Designing a minibinder against an MGMT family protein

The target is an MGMT family protein from Frankiaceae, or possibly one domain of it. The site combines a helical face, bearing charged side chains and a tyrosine, with neighbouring loops that offer hydrophobic side chains and exposed backbone.

The target sequence is: MRIRTGTRIRLGGDEPSPHAAEVLAAVARIPTGKVMTYGDVAEYVGAGTGRTVGAALSRYADDDLPWHRVIRSTGEPNPAAPAEALRRLAAERTPLSA

The starting design, a 63-residue minibinder, is: MRVELSEDARLRLAAMLVEDLILEEYGDVATFLRARARGDLLPTVRNALRGYARFLRRERRRR

Folding the sequences together gives this model.
């Protein structure tokens, strides 16, 4: 599980790049019960790849950002914290299958 | 366990997110259309529209 790094400890040293900030803003807009793949997020921001989206979430997402709504194209949850992601997705009644 | 993915559902979400962004940034469709006609869209909106158009073209090719 990627621990929360969303709140910077102090100014200057941990601010997200423009790309990372756009990723965080896009992810914040995903409604409950809906998901995007990492690649979908990259398409929305118009830059980067699924890998750069994952890096941004890993470094900057905090507990309040719905990082669990970003999933792999296989349907698998965020690999850094799959159990927690599935718990949140289930609580939001996201369609899940075995 | 895994999430059930639907290409149609993802495409509809993409469209909804772009529409929501437009309304948030411009307030209404008429204001957005005037900015677009001038070539004066905010970069975030322009990038989102480009991304949606690419996503739509990819999905139509597969259909």
């Amino acid at each position: 599980m990627r621990i929360r790094t969303g709140t910077r400890i102090r100014l200057g040293g941990d601010e997200p790049s423009p790309h990372a900030a756009e990723v965080l803003a896009a992810v914040a807009r995903i409604p409950t019960g809906k998901v995007m793949t990492y690649g979908d997020v990259a398409e929305y921001v118009g830059a980067g790849t699924g890998r750069t989206v994952g890096a941004a979430l890993s470094r900057y997402a905090d507990d309040d950002l719905p990082w669990h709504r970003v999933i792999r194209s296989t349907g698998e949850p965020n690999p850094a914290a799959p159990a927690e992601a599935l718990r949140r997705l289930a609580a939001e009644r996201t369609p899940l299958s075995a | 366990m895994r999430v059930e993915l639907s290409e149609d559902a993802r495409l509809r979400l993409a469209a909804m997110l772009v529409e929501d962004l437009i309304l948030e940034e411009y307030g209404d469709v008429a204001t957005f259309l005037r900015a677009r006609a001038r070539g004066d869209l905010l970069p975030t909106v322009r990038n989102a529209l480009r991304g949606y158009a690419r996503f739509l073209r990819r999905e139509r090719r597969r259909r």

The binder's N-terminal loop lies along the target's loops, hydrogen bonding to the backbone of Gly75, Pro95 and Ser97. Its first helix crosses the target's Pro31, Met36 and Tyr44, and its third helix reaches the target's Glu43. All structures here are computed, and each effect on binding is a judgement drawn from a predicted interface, never a measurement. Every round is compared with the parent, meaning the best design so far.

Round 1 puts threonine in place of the binder's Val3, and the modelled interface deteriorates sharply. Valine sits among the target's Val35, Ile71 and Leu96, with its backbone bonded to Gly75, whereas the variant cannot be placed reliably. Threonine has nearly the same shape but trades a methyl for a hydroxyl, which is probably costly to bury in such oily surroundings.

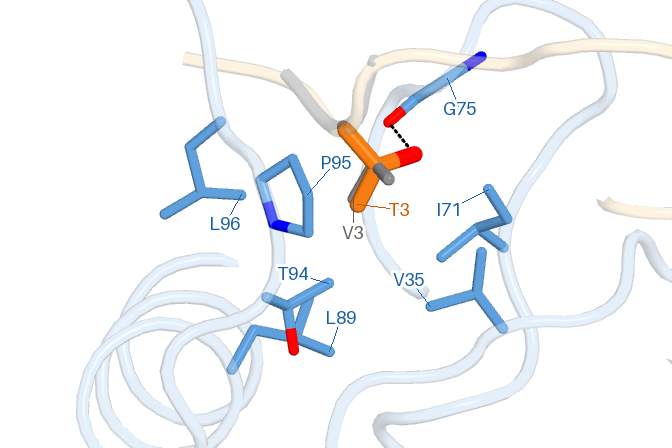
Threonine in place of Val3, with the old side chain gray, the new one orange, and target residues including Val35, Ile71 and Leu96 blue. Throughout, dashed lines are the polar contacts of just the one model drawn; the discussion ignores those that don't recur across predictions.

Round 2 combines tyrosine in place of Arg2 with asparagine in place of Val3. Again the modelled interface deteriorates badly. Arg2 originally bonds to the backbone of the target's Thr74 and Ser97, but the variant has no dependable pose from which to read contacts. Another polar group at position 3 is a plausible cause, though the two changes cannot be separated.

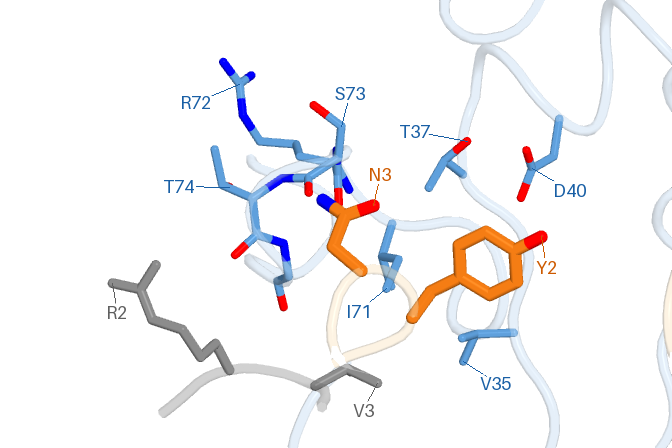
Tyrosine in place of Arg2 and asparagine in place of Val3, laid onto the earlier pose near the target's Val35, Ile71, Thr74 and Gly75.

With isoleucine in place of Leu13 in round 3, the modelled interface deteriorates. This leucine, in the first helix, rests against the target's Pro31 and Lys34, and the variant's placement is uncertain. Isoleucine is equally large but branches next to the backbone, which may be awkward where the helix passes this loop.

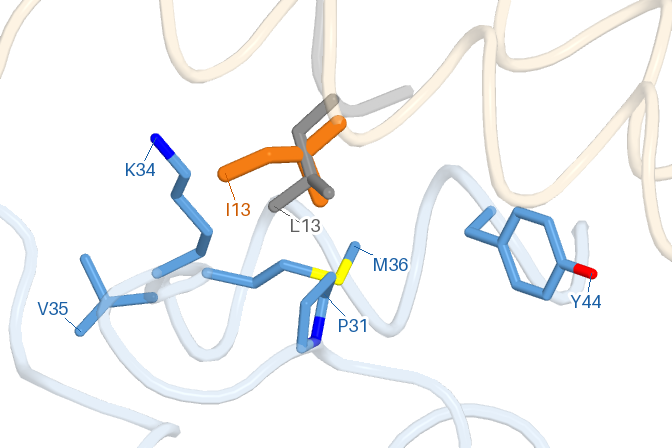
Isoleucine in place of Leu13, beside the target's Pro31 and Lys34.

Round 4 brings arginine in place of Glu4 and methionine in place of Leu17, and the modelled interface improves. Arg4 keeps the backbone bond and packing with the target's Pro95 but gives up Leu96 and Ser97. Met17 meets the same target residues as leucine did: Arg29, Met36 and Tyr44. Its flexible, unbranched chain may fit them better, but this round cannot apportion the credit. Both changes pass into the new parent.

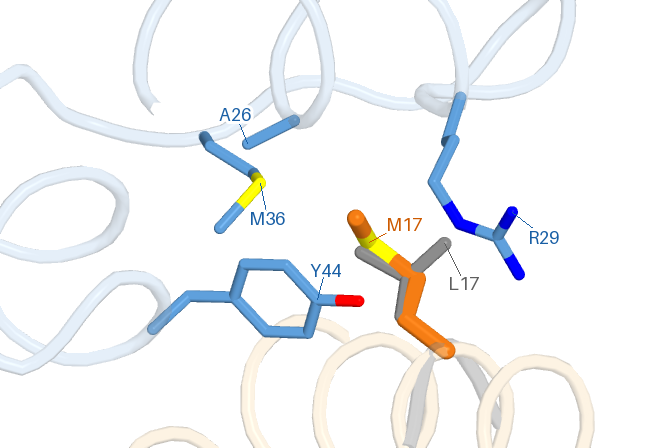
Methionine in place of Leu17, among the target's Ala26, Arg29, Met36 and Tyr44.

In round 5, alanine in place of Leu13 improves the modelled interface greatly. Alanine keeps the contact with the target's Lys34 and leaves Pro31. The binder's Arg10 now packs against the target's Asp40, and its Ala14 against Tyr44. There are apparent costs too: the binder's Arg54 and Arg58 lose their salt bridges to Glu43, and its Arg12 approaches the like-charged Lys34. Taken with the isoleucine result, this suggests that a small side chain lets the helix seat better. This design becomes the parent.

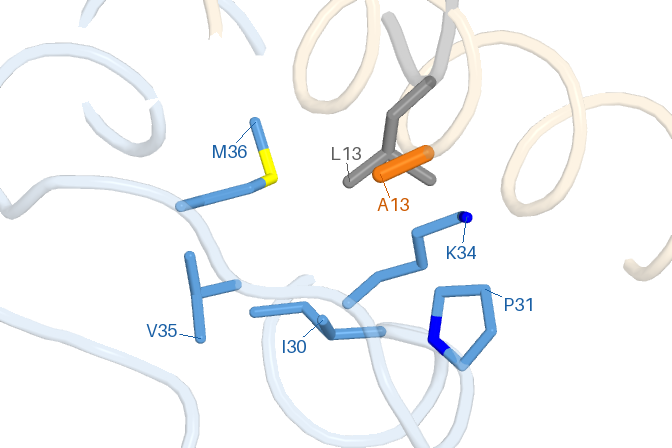
Alanine in place of Leu13, near the target's Pro31, Lys34 and Met36.

Round 6 tries leucine in place of Met17, restoring the original residue, and the modelled interface deteriorates severely. In the parent, methionine reaches the target's Ala26, Arg29, Ile30, Met36 and Tyr44. Leucine retains only Tyr44, and the binder shifts, its residues 8 and 9 forming new bonds to the target's Lys34 and Val35. This isolates the value of methionine, at least alongside Ala13. It probably enters a recess that branched leucine fits poorly.

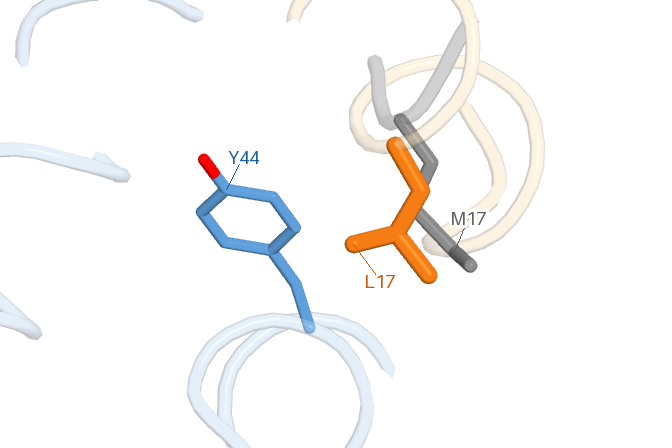
Leucine in place of Met17 by the target's Tyr44, with the old binder laid onto the new pose.

Round 7 places leucine in place of Ala48, in the third helix. The modelled interface deteriorates steeply. Alanine only grazes the target's Tyr44, and leucine presses against it. Meanwhile the binder's Arg54 loses its bond to the Tyr44 backbone, its Phe55 leaves Met36, and its Arg10 stops packing on Asp40. The added bulk seems to disturb the seating of both helices.

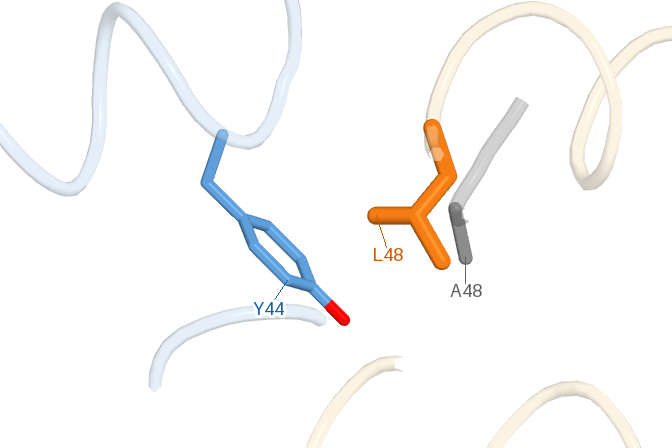
Leucine in place of Ala48, next to the target's Tyr44.

For round 8, isoleucine in place of Arg54, the modelled interface deteriorates. Arginine donates hydrogen bonds to the backbone of the target's Glu43 and Tyr44 and lies against Glu43 and Gly46. Isoleucine keeps only the Glu43 packing. Carbonyls near the end of a helix often lack partners, and a hydrocarbon side chain cannot supply one, which probably explains the loss.

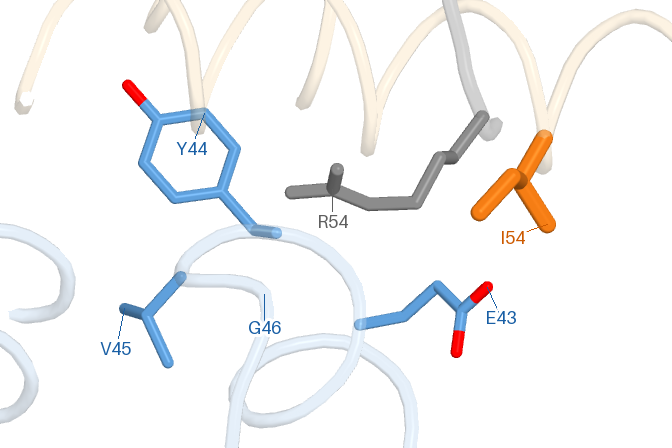
Isoleucine in place of Arg54, with the target's Glu43, Tyr44 and Gly46.

Asparagine in place of Ala48, in round 9, also makes the modelled interface deteriorate. Unlike alanine, it packs and hydrogen bonds with the target's Tyr44, and the binder's Arg58 regains a salt bridge to Glu43. These gains do not explain the outcome. Since both a polar and a nonpolar enlargement fare worse, limited room is the likelier reason.

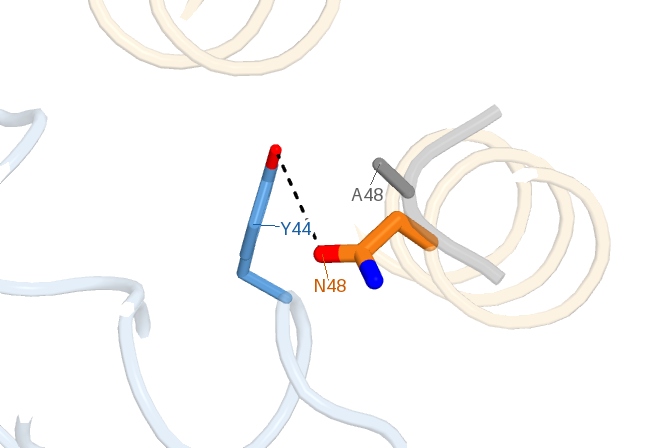
Asparagine in place of Ala48, facing the target's Tyr44.

Round 10 introduces leucine in place of Phe55, and the modelled interface improves. Phenylalanine contacts the target's Met36 and Asp40, whereas leucine lies along Asp40, Glu43 and Tyr44. The binder's Arg10 loses its packing on Asp40. A smaller aliphatic side chain may follow this helical face more closely than a rigid ring, touching the tyrosine and the carbon stems of the acids. Leu55 is carried forward.

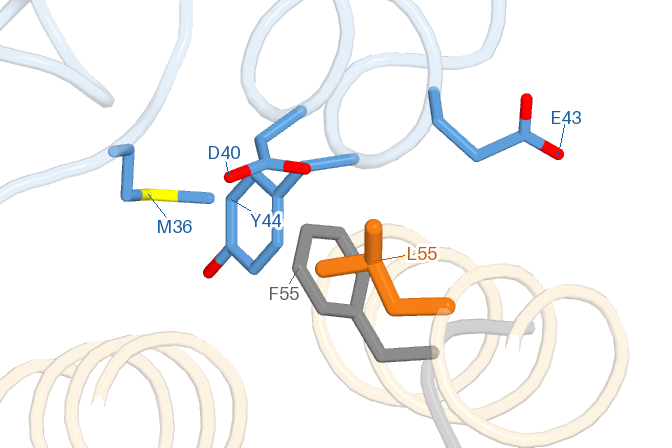
Leucine in place of Phe55, against the target's Met36, Asp40, Glu43 and Tyr44.

In round 11, histidine in place of Leu5 leaves the modelled interface about the same. Leucine touches the target's Ile71, Ser73 and Gly75. Histidine loses Gly75 but adds a hydrogen bond to the Ser73 backbone. This loop position evidently accepts a polar ring without profiting from it, and the parent stays.

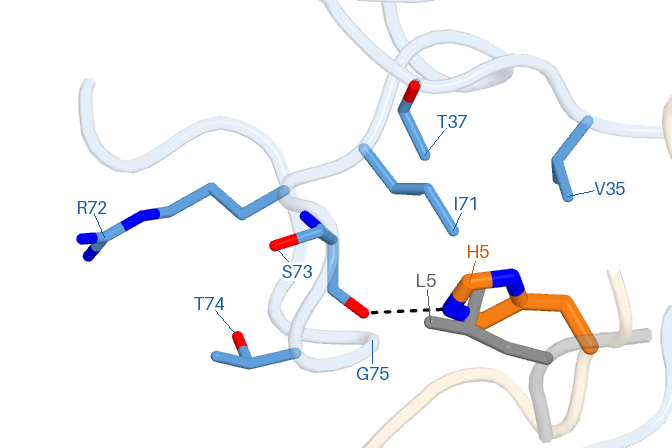
Histidine in place of Leu5, near the target's Ile71, Ser73 and Gly75.

Round 12 has glutamine in place of Arg2, and the modelled interface holds steady. The bond to the target's Thr74 and the packing on Glu76 disappear, while the Gly75 contact and the backbone pairing with Ser97 survive. The main chain may therefore matter more here than the charge. Arg2 remains in the parent.

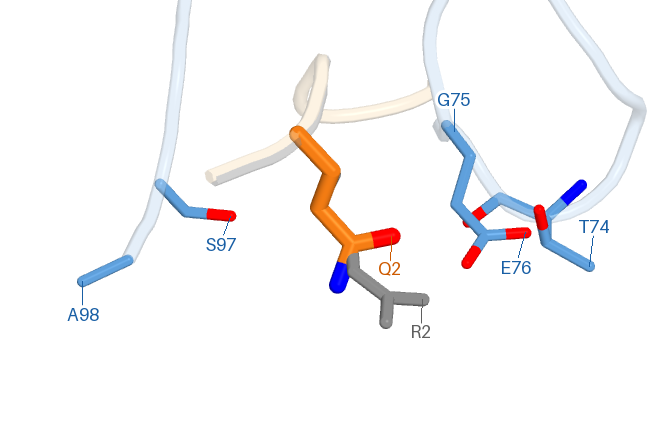
Glutamine in place of Arg2, alongside the target's Thr74, Gly75, Glu76 and Ser97.

Round 13 pairs tyrosine in place of Arg2 with arginine in place of Ala14, and the modelled interface deteriorates. Tyr2 loses the target's Thr74 and Glu76 but keeps the Ser97 backbone bond. Where Ala14 only brushes the target's Met36 and Tyr44, arginine packs on both and forms salt bridges with Asp40 and Glu43. However, the binder's Met17 leaves Ala26, and its Arg54 loses the bond to Glu43. Crowding at position 14 is possible, but neither change is tested alone.

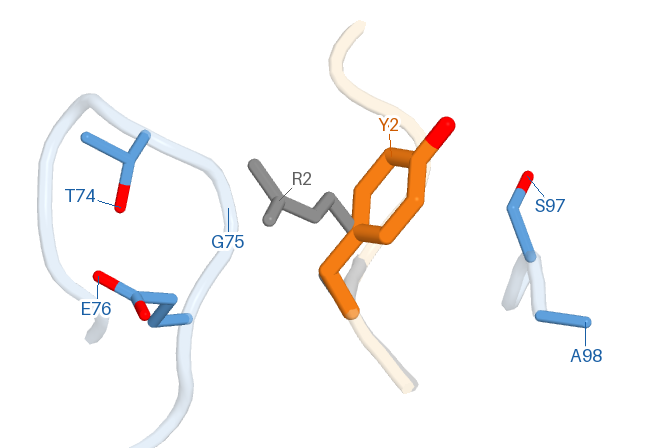
Tyrosine in place of Arg2, by the target's Thr74, Gly75, Glu76 and Ser97.

With serine in place of Ala14 in round 14, the modelled interface deteriorates markedly. Serine makes the same faint contact with the target's Met36 and Tyr44, but the binder's Arg54 and Leu55 both lose their hold on Tyr44. The contacts hardly account for so large an effect. A polar group may be unwelcome in this nonpolar spot, and serine also supports a helix less well than alanine.

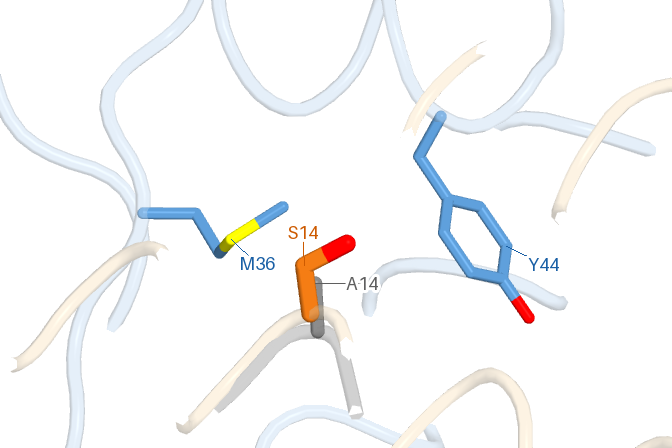
Serine in place of Ala14, close to the target's Met36 and Tyr44.

Round 15 uses tryptophan in place of Tyr52, with no real change in the modelled interface. Either ring, carried on the third helix, makes only glancing contact with the target's Tyr44. The larger one appears to find nothing more to grip and is not kept.

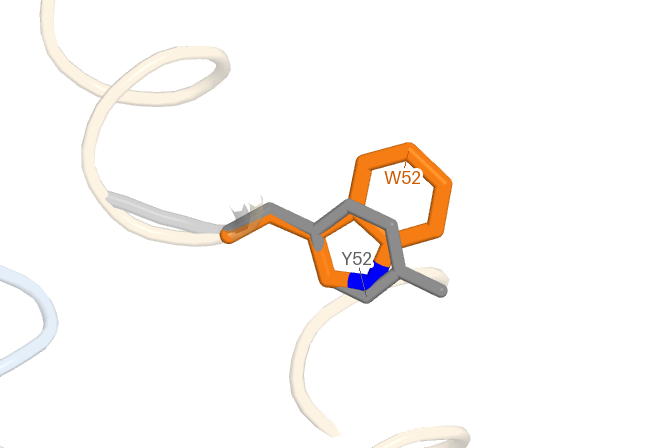
Tryptophan in place of Tyr52, with no target residue near enough to be drawn.

Glutamate in place of Arg4 and aspartate in place of Glu24 come together in round 16, and the modelled interface is essentially unchanged. Position 4 keeps its backbone bond and packing with the target's Pro95 despite the charge reversal, and the shorter acid at 24 still pairs with the target's Arg29. Unless the effects cancel, both positions are permissive, which fits methionine being the useful change in round 4. The parent is retained.

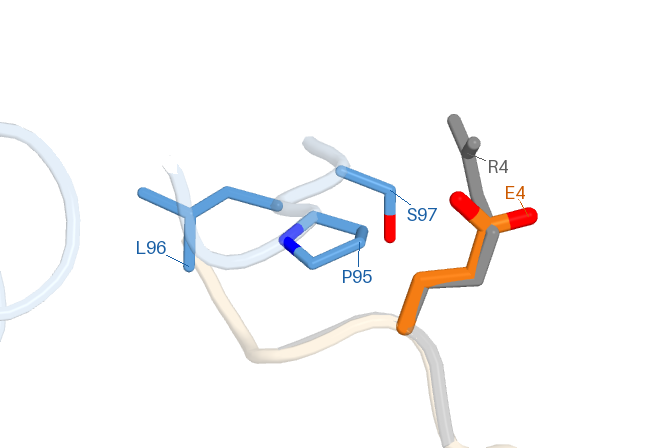
Glutamate in place of Arg4, beside the target's Pro95, Leu96 and Ser97.

Round 17 sets asparagine in place of Gly51, and the modelled interface deteriorates. Glycine, in the third helix, scarcely meets the target's Glu43 and Tyr44. Asparagine packs on Tyr44 and bonds to the backbone of Tyr44 and Val45, but the binder's Arg54 loses its bonds to Glu43 and Tyr44. The new side chain appears to displace a better partner for that backbone.

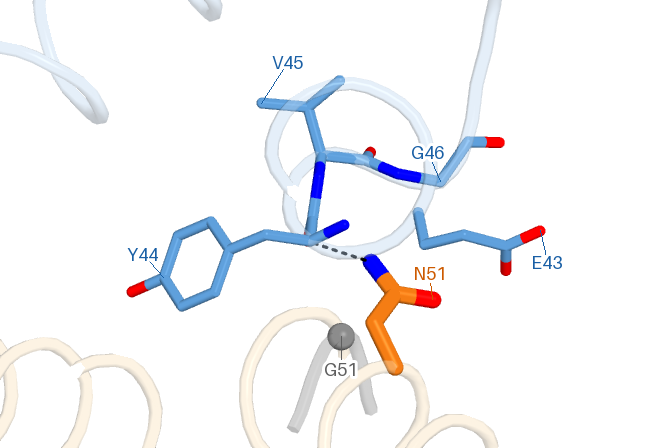
Asparagine in place of Gly51, near the target's Glu43, Tyr44 and Val45.

In round 18, with alanine in place of Leu5, the modelled interface stays much as it was. Packing on the target's Ile71, Ser73 and Gly75 gives way to a slight touch on Val35, while the binder's Arg10 and Met16 pick up contacts. As with histidine, the leucine seems dispensable, though it stays in the parent.

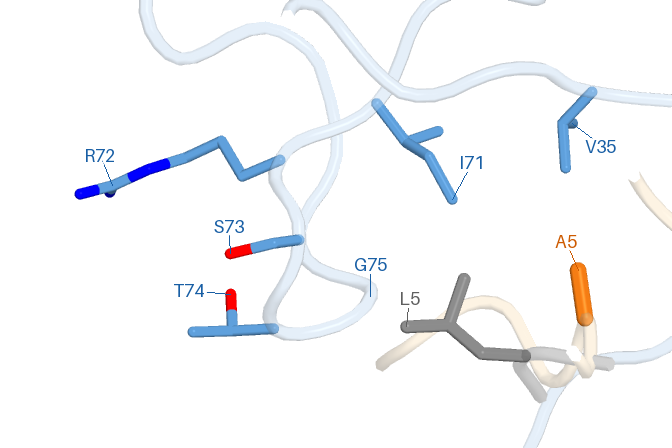
Alanine in place of Leu5, with the target's Val35, Ile71, Ser73 and Gly75.

Round 19 puts alanine in place of Val3, and the modelled interface neither improves nor deteriorates appreciably. Valine packs against the target's Val35, Ile71, Gly75, Thr94 and Leu96. Alanine keeps only Ile71 and the backbone bond to Gly75, and is not adopted. The contrast with threonine suggests that avoiding polarity matters more than filling the pocket, although this later parent may also be more forgiving.

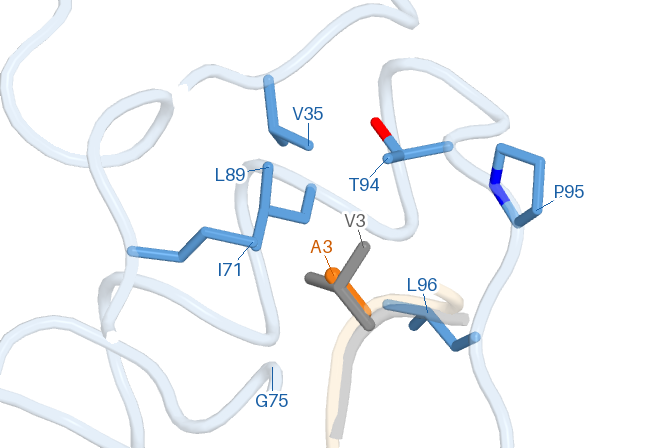
Alanine in place of Val3, among the target's Val35, Ile71, Thr94 and Leu96.

The best design overall is the one from round 10, carrying Arg4, Ala13, Met17 and Leu55. Its modelled interface is confidently predicted and far better than that of the starting design.

The final sequence is: MRVRLSEDARLRAAAMMVEDLILEEYGDVATFLRARARGDLLPTVRNALRGYARLLRRERRRR

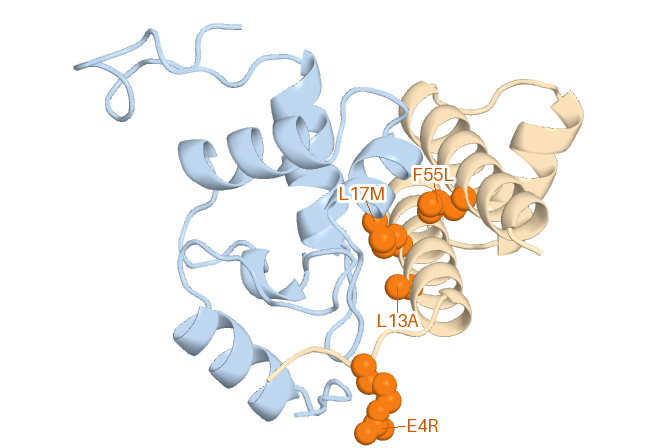
The final complex, with the target pale blue, the binder pale orange, and side chains that differ from the start as orange spheres.

For this target, the predictions favor a binder built around Met36, Tyr44 and their neighbours. The binder's first helix does best with flexible methionine at 17 and small, nonpolar alanines at 13 and 14. Its third helix does best with leucine at 55 and with arginine at 54 bonding to the target's backbone. The favored design also pairs its Arg10 and Arg58 with the target's Asp40, and its Asp20 and Glu24 with Arg29, though these pairs are not individually tested.

The binder's N-terminal loop keeps its backbone pairing and a nonpolar residue at 3, while positions 2, 4, 5 and 52 allow some variety. The predictions argue against polar side chains at 3 and 14, bulk at 13, leucine at 17, and enlarging Ala48 or Gly51, even when the larger residue makes a new hydrogen bond.